# Replacing residues in a nanobody against ClpS

The target, ATP-dependent Clp protease adapter protein ClpS: MGVMSIALPDVDREVQQRESPEHPAVWQTVVWNDPVNLMSYVVHVFRSYFGFSTDRATALMMDVHERGHAVVAEGPREQMELHAQAMHDYGLWATVRRIPR

The starting nanobody: QVQLQESGGGLVQPGGSLRLSCAASGRTSNILQMSWFRQAPGKEREFVAVAVWRTGVLFYADSVQGRFTVSRDDAKNTVYLQMNSLKPEDTAVYYCAIKILLSSDGFAVYWGQGTQVTVSS

Folding the sequences together gives this model.
Amino acid sequence: MGVMSIALPDVDREVQQRESPEHPAVWQTVVWNDPVNLMSYVVHVFRSYFGFSTDRATALMMDVHERGHAVVAEGPREQMELHAQAMHDYGLWATVRRIPR
Amino acid sequence: QVQLQESGGGLVQPGGSLRLSCAASGRTSNILQMSWFRQAPGKEREFVAVAVWRTGVLFYADSVQGRFTVSRDDAKNTVYLQMNSLKPEDTAVYYCAIKILLSSDGFAVYWGQGTQVTVSS
């Protein structure tokens, strides 16, 4: 009658995630390029909804155009989801993602 | 699936007017926007105008601002392009496009077959 050895010495500990109140999760709203939006319209939306300066809105639009996407906001998940919905309401495509940290 | 039908193109003299229509049929729930583009021979397709569905925003390329007006009929899922003060430079095939929200995961863009506008004296 053989005794089965325990092959998983590490299974008895769950690794806890390193989250603390001092470092809450940060989320991003990401606007994606798409084939039908005019660059000046994208700048218009970024200025109108987020209140960005023309220079900042143009830089973010260039990221969308040239890099395929731009991060337009960071913060709590709920706020980033509201921003993404607003982008959809303006006819842009946006998603929310968690910053890895 | 969505089908787009453009109509209203034709031959017009400079300074004249035309009204294009684009009717969407099929699965047209959750329209985000309907747009007009144009492509002249030997040139890249360029944006003309957009009607944003949920906000009601209307936006125009600089080259047509003040001469073209986009409008829509929600009941018919149709967008119109009223083109006034037409110039030879407006000669192009005009395409309608529709952006539809599929789900929280994405969107789809559908294009019409185009309608020819020719402005010639």

The site on ClpS comprised two loop stretches, Asp34 to Leu38 and Gly91 to Trp93, the strand residue Thr95, and the helical residues Ser40, Tyr41, His44, Gln85, His88, Asp89 and Tyr90.

All structures and outcomes here were computed, and remain unverified by experiment. Each mutant was built on and compared with the reference, the best design up to that point. Replacements were always in the nanobody, and numbering is sequential along each chain.

## p.Leu32Tyr and p.Phe59Ser

Leu32 lay in CDR1 and Phe59 in CDR2, with unknown contacts because the starting nanobody could not be placed reliably. The pair was predicted to destabilize the complex and was dropped. The mutant's placement was also uncertain, leaving no structural explanation.

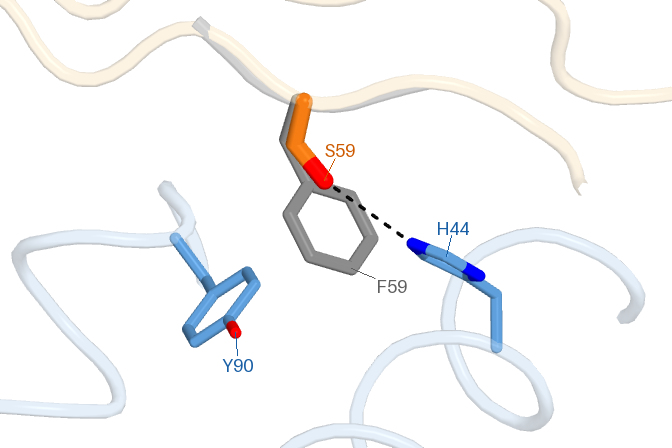
Position 59 in p.Phe59Ser near ClpS His44 and Tyr90, with the old binder overlaid on the new pose (old side chain gray, new orange, target blue). Here and below, any dashes link polar atoms that lie close in one sampled model; only those that persist from model to model count as bonds in the text.

## p.Phe107Met

Phe107, in CDR3, likewise had no assignable partners. This mutant was predicted to bind far more tightly and became the reference. A credible pose emerged, with Met107 against ClpS Asp34 and Trp93. Flexible methionine may have fitted where a rigid ring could not.

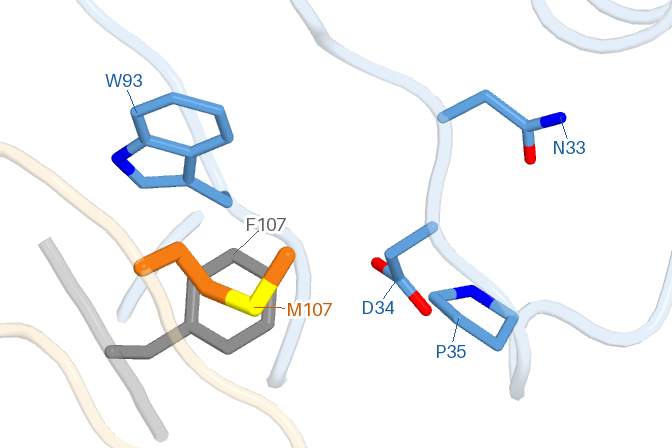
The p.Phe107Met replacement beside ClpS Asp34, Pro35 and Trp93.

## p.Asp105Trp and p.Val109Arg

In CDR3, Asp105 grazed ClpS Trp93, while Val109 rested on the target's Pro35 and Val36. Much weaker binding was predicted, so the reference stood. No dependable pose remained. Arginine may have suited that nonpolar patch poorly, though the bulky tryptophan could also have interfered.

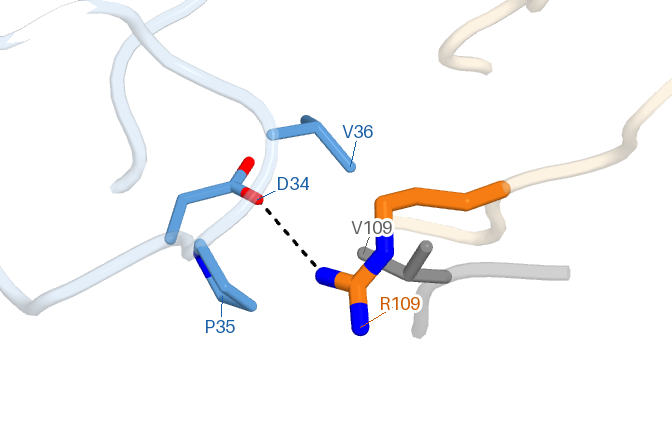
The p.Val109Arg replacement near ClpS Asp34, Pro35 and Val36.

## p.Val57Pro

Val57 of CDR2 brushed ClpS Tyr41. Proline was predicted to destabilize the complex and was not kept. The faint contact persisted, and nanobody Thr55 even gained hydrogen bonds to the backbone of ClpS Asp89. These contacts did not explain the setback.

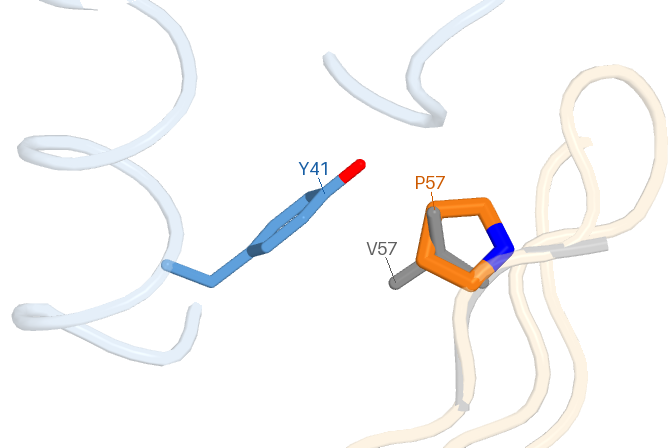
The p.Val57Pro replacement by ClpS Tyr41, with the old binder overlaid on the new pose.

## p.Lys99Met and p.Met107Glu

Lys99 of CDR3 lay against ClpS Asp34 and Val36, forming a salt bridge with Asp34 and hydrogen bonds to Asn37 and the Gly91 backbone. Met107 contacted ClpS Asp34 and Trp93. The mutant, predicted to bind far more weakly, was discarded. Its pose was unresolved. Methionine could not supply lysine's polar bonds, and glutamate may have repelled Asp34.

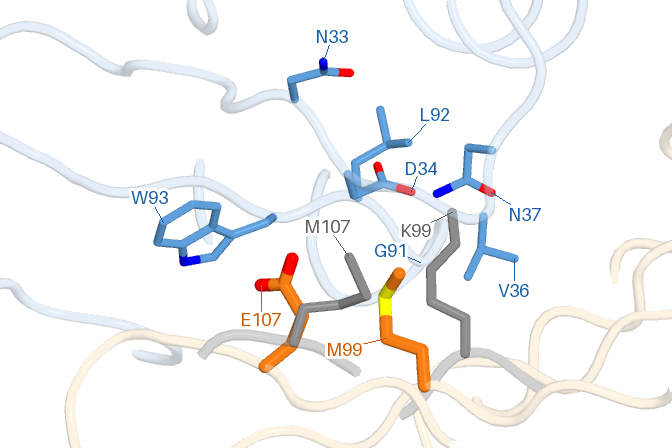
Both p.Lys99Met and p.Met107Glu among ClpS Asp34, Asn37, Gly91 and Trp93.

## p.Leu101Lys and p.Asp105Ser

Leu101 of CDR3 leaned on ClpS His88, and Asp105 skimmed the target's Trp93. Together, the replacements were predicted to stabilize the complex, and both joined Met107 in the reference. Lys101 reached both target rings, although nanobody Leu32 and Lys99 stopped packing against ClpS Gly91 and Asp34, respectively. Lysine's reach may have helped, as may a more positive loop near an acidic site.

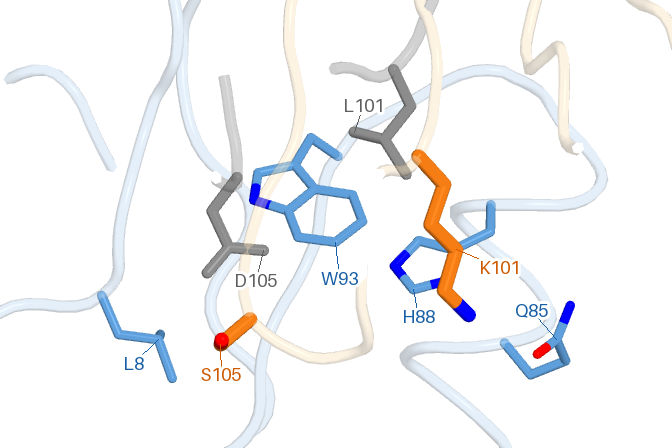
Both p.Leu101Lys and p.Asp105Ser with ClpS Gln85, His88 and Trp93.

## p.Leu32Ile

Leu32 sat against ClpS His88. Its isomer was predicted to destabilize the complex severely, and leucine stayed. Ile32 met ClpS Gly91 instead. Nanobody Lys101 lost the target's Trp93, and Met107 traded ClpS Asp34 for His88. Branching nearer the backbone apparently disturbed the neighboring CDR3.

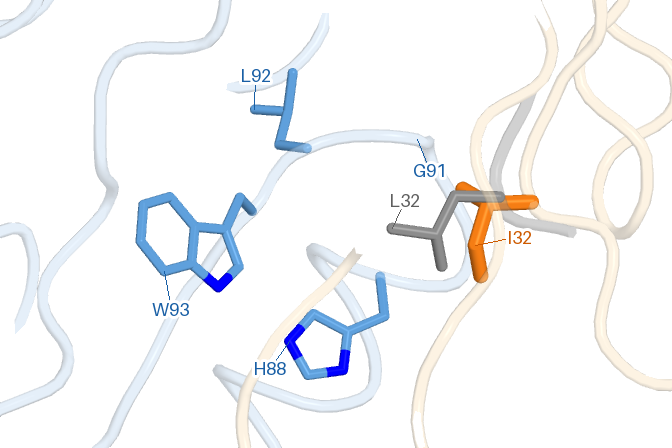
The p.Leu32Ile replacement beside ClpS His88, Gly91 and Trp93.

## p.Gln33Leu and p.Lys101Pro

Gln33 of CDR1 contacted ClpS Gly91, and Lys101 spanned the target's His88 and Trp93. The prediction was far weaker binding, and neither replacement was retained. Leu33 still met Gly91, but Pro101 had no lasting partner. The nanobody shifted, gaining contacts through Phe37 and Val50 while losing some through Leu32, Phe59 and Lys99. Proline possibly reshaped CDR3, but was not tested alone.

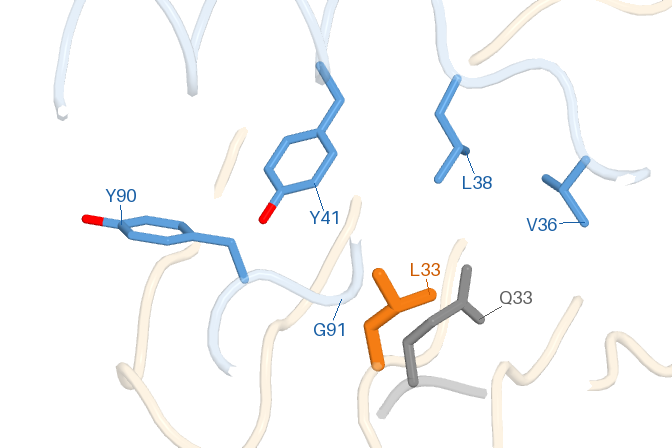
The p.Gln33Leu replacement near ClpS Leu38, Tyr41, Tyr90 and Gly91.

## p.Lys99Ser and p.Tyr110Pro

Lys99 bonded to ClpS Asp34, Asn37 and Gly91, whereas Tyr110 of CDR3 had no consistent partner. This pair was predicted to destabilize the complex greatly and was rejected. In a displaced pose, Ser99 only grazed ClpS Val36, and Pro110 remained unengaged. Losing lysine's bonds plausibly contributed, as might backbone strain from proline.

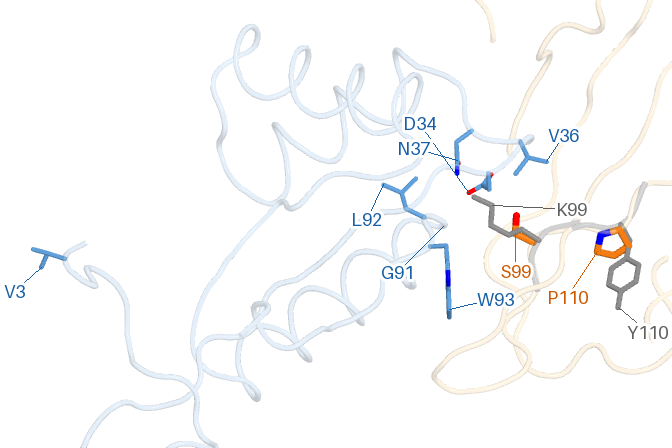
Both p.Lys99Ser and p.Tyr110Pro with ClpS Asp34, Val36, Asn37 and Gly91.

## p.Ser105Arg

Ser105 lay at the fringe of ClpS Trp93. Predicted binding hardly changed, so serine remained. Arg105 was equally peripheral, which probably explained the tolerance, although nanobody Lys101 gained a hydrogen bond to ClpS His88.

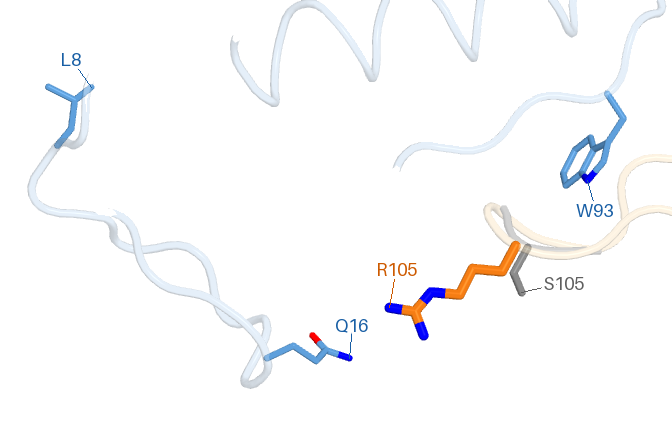
The p.Ser105Arg replacement near ClpS Leu8, Gln16 and Trp93.

## p.Val57Ser and p.Val109Ala

Val57 lightly touched ClpS Tyr41, and Val109 pressed against the target's Val36. The mutant was predicted to bind much more weakly and was set aside. It could not be positioned with confidence. Alanine may have been too short to cover Val36, but an effect of Ser57 could not be excluded.

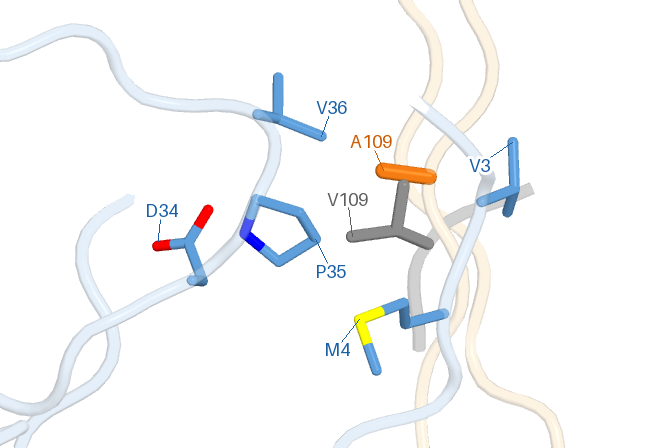
The p.Val109Ala replacement facing ClpS Asp34, Pro35 and Val36.

## p.Met107Ile and p.Tyr110Gly

Met107 rested against ClpS Asp34 and Trp93, while Tyr110 made no persistent contact. A large destabilization was predicted, leaving the reference in place. Ile107 kept both partners and Gly110 found none. Nanobody Phe37 and Lys99 gained packing, but Phe59 lost ClpS Leu38 and Lys101 lost ClpS His88. Isoleucine's branching or glycine's flexibility may have altered the loop's fit.

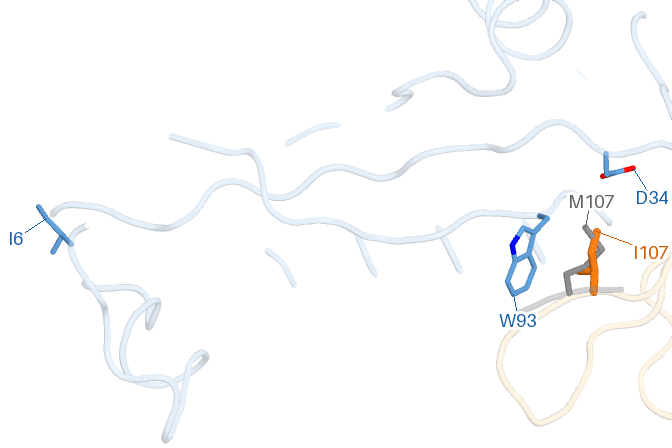
The p.Met107Ile replacement beside ClpS Ile6, Asp34 and Trp93.

## p.Ser104Ala and p.Val109Leu

Ser104 of CDR3 skirted ClpS Trp93 and Thr95, and Val109 covered the target's Val36. The complex was predicted to be about as stable as before, and neither replacement was adopted. Ala104 stayed marginal, Leu109 added ClpS Pro35, and Lys101 hydrogen-bonded to the target's Gln85 and His88. Position 109 seemed to have room for a larger aliphatic group.

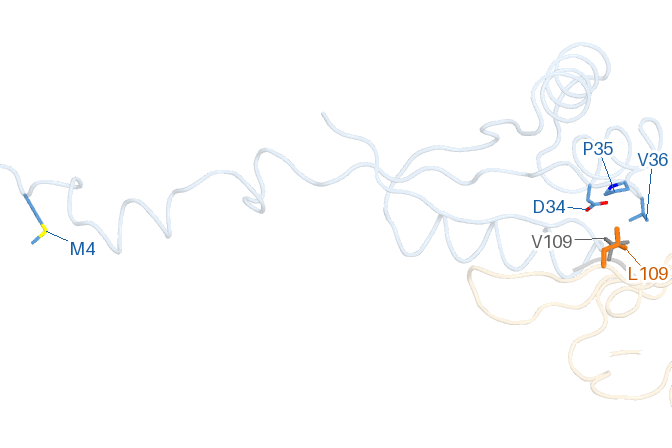
The p.Val109Leu replacement by ClpS Asp34, Pro35 and Val36.

## p.Arg54Lys

Arg54 of CDR2 lay along ClpS Asp89. Lysine made no appreciable difference to predicted binding, and arginine stayed. Lys54 preserved the contact, suggesting that either long, positive side chain suited this acidic neighbor.

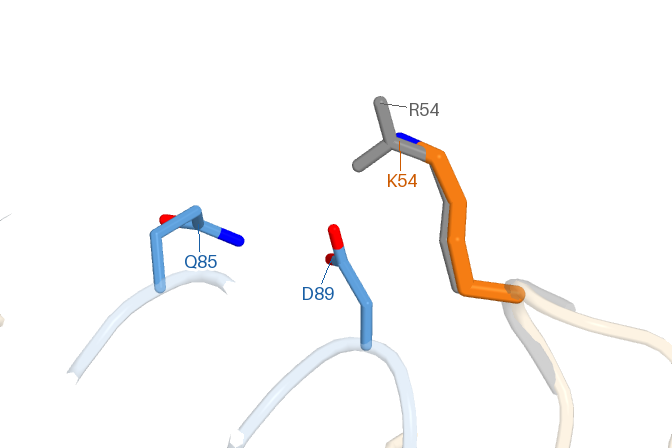
The p.Arg54Lys replacement near ClpS Gln85 and Asp89.

## p.Thr55Asn

Thr55, next in CDR2, also contacted ClpS Asp89. The mutant was predicted to bind about as tightly as the reference and did not displace it. Asn55 kept the packing and hydrogen-bonded to the Asp89 backbone, perhaps merely offsetting a bond lost to water.

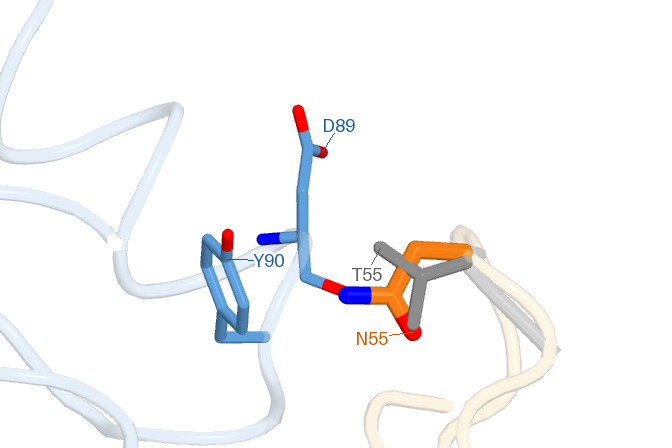
The p.Thr55Asn replacement beside ClpS Asp89 and Tyr90.

## p.Phe59Tyr and p.Ser103Thr

Phe59 nestled among ClpS Leu38, Ser40, Tyr41 and His44, while Ser103 of CDR3 just reached the target's Trp93. Predicted stability was essentially unchanged, and the reference stood. Tyr59 retained Leu38 and Tyr41 and hydrogen-bonded to Ser40, possibly compensating for lost packing. Thr103 remained peripheral.

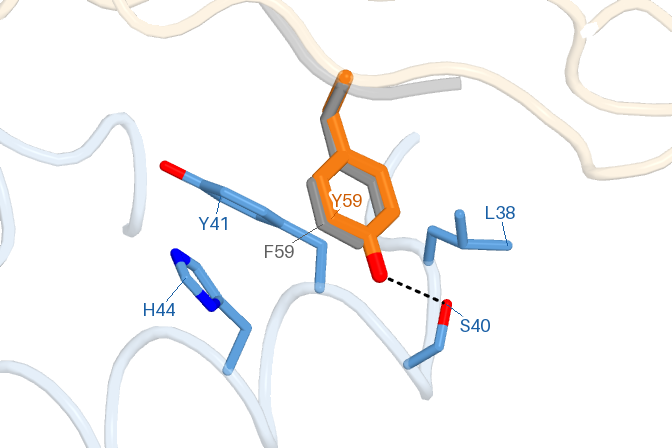
The p.Phe59Tyr replacement among ClpS Leu38, Ser40, Tyr41 and His44.

## p.Thr55Val and p.Ser105Asp

Thr55 met ClpS Asp89, and Ser105 grazed the target's Trp93. These replacements were predicted to destabilize the complex sharply and were dropped. Val55 added ClpS Tyr90 and Lys101 hydrogen-bonded to ClpS His88, but nanobody Leu32 and Phe59 lost the target's His88 and Leu38, respectively. Asp105 stayed at the edge. Either its restored charge or the missing threonine hydroxyl could have been responsible.

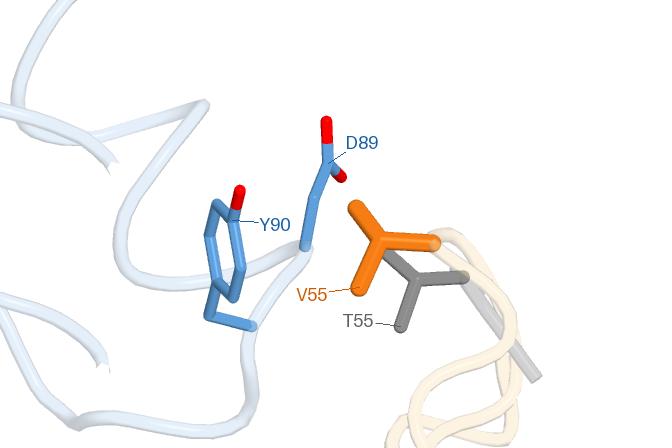
The p.Thr55Val replacement next to ClpS Asp89 and Tyr90.

## p.Lys99His and p.Tyr110Asn

Lys99 linked ClpS Asp34, Asn37 and Gly91, and Tyr110 had no regular contact. Far weaker binding was predicted, so both original residues stayed. No trustworthy pose emerged. Shorter and usually neutral, histidine was unlikely to reproduce lysine's bonds, although Tyr110 might also have supported the loop.

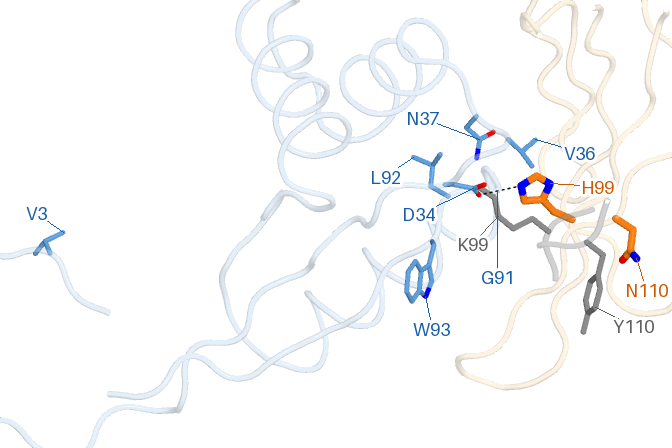
Both p.Lys99His and p.Tyr110Asn near ClpS Asp34, Asn37 and Gly91.

## p.Ser103Val

Ser103 made glancing contact with ClpS Trp93. Valine was predicted to be neutral for binding and was not carried forward. It had no stable partner, consistent with a peripheral position, while nanobody Lys99 regained packing against ClpS Asp34.

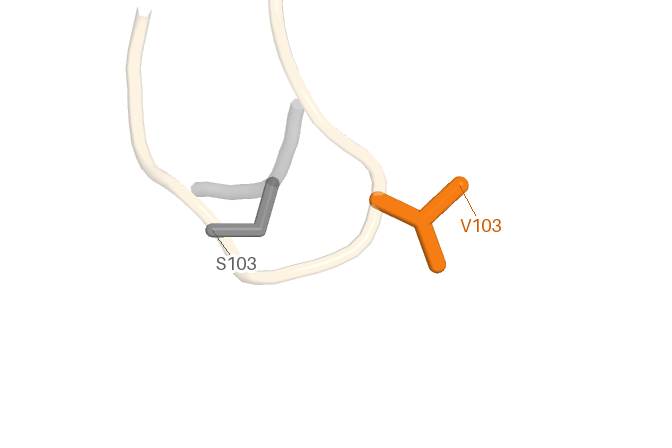
The p.Ser103Val replacement, with no target residue close enough to draw.

## The resulting design

The best design carried p.Leu101Lys, p.Asp105Ser and p.Phe107Met: QVQLQESGGGLVQPGGSLRLSCAASGRTSNILQMSWFRQAPGKEREFVAVAVWRTGVLFYADSVQGRFTVSRDDAKNTVYLQMNSLKPEDTAVYYCAIKIKLSSSGMAVYWGQGTQVTVSS

It was predicted to bind far more tightly than the starting nanobody, with moderate confidence in the modelled interface.

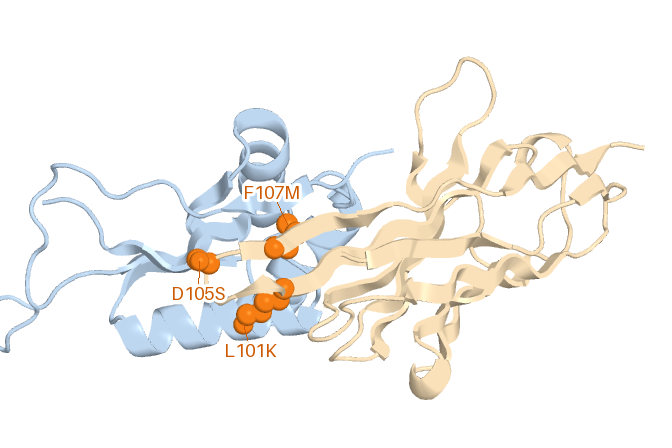
The final complex, with ClpS pale blue, the nanobody pale orange and side chains differing from the start as orange spheres.

## What ClpS asked of a binder

The predictions favored a CDR3 with lysine at 99, bonding to ClpS Asp34, Asn37 and Gly91, and flexible methionine at 107, against the target's Asp34 and Trp93. Only p.Phe107Met gave a gain in isolation. Lys101, spanning ClpS His88 and Trp93, was favored together with Ser105. Position 109 accepted valine or leucine against ClpS Val36.

Elsewhere, the models favored leucine over isoleucine at nanobody position 32, and accepted phenylalanine or tyrosine at 59, over ClpS Leu38 and Tyr41. Beside ClpS Asp89, they accepted a long basic residue at 54 and a small polar one at 55. Nanobody Gln33 and Val52, with framework Phe37, Phe47 and Trp111, completed the interface.

The predictions argued against proline at 57. Less conclusively, because the replacements came in pairs, they disfavored losing Lys99 or Tyr110, proline at 101, acidic residues at 105 or 107, and arginine or alanine at 109. Extra hydrogen bonds were no assurance of tighter predicted binding.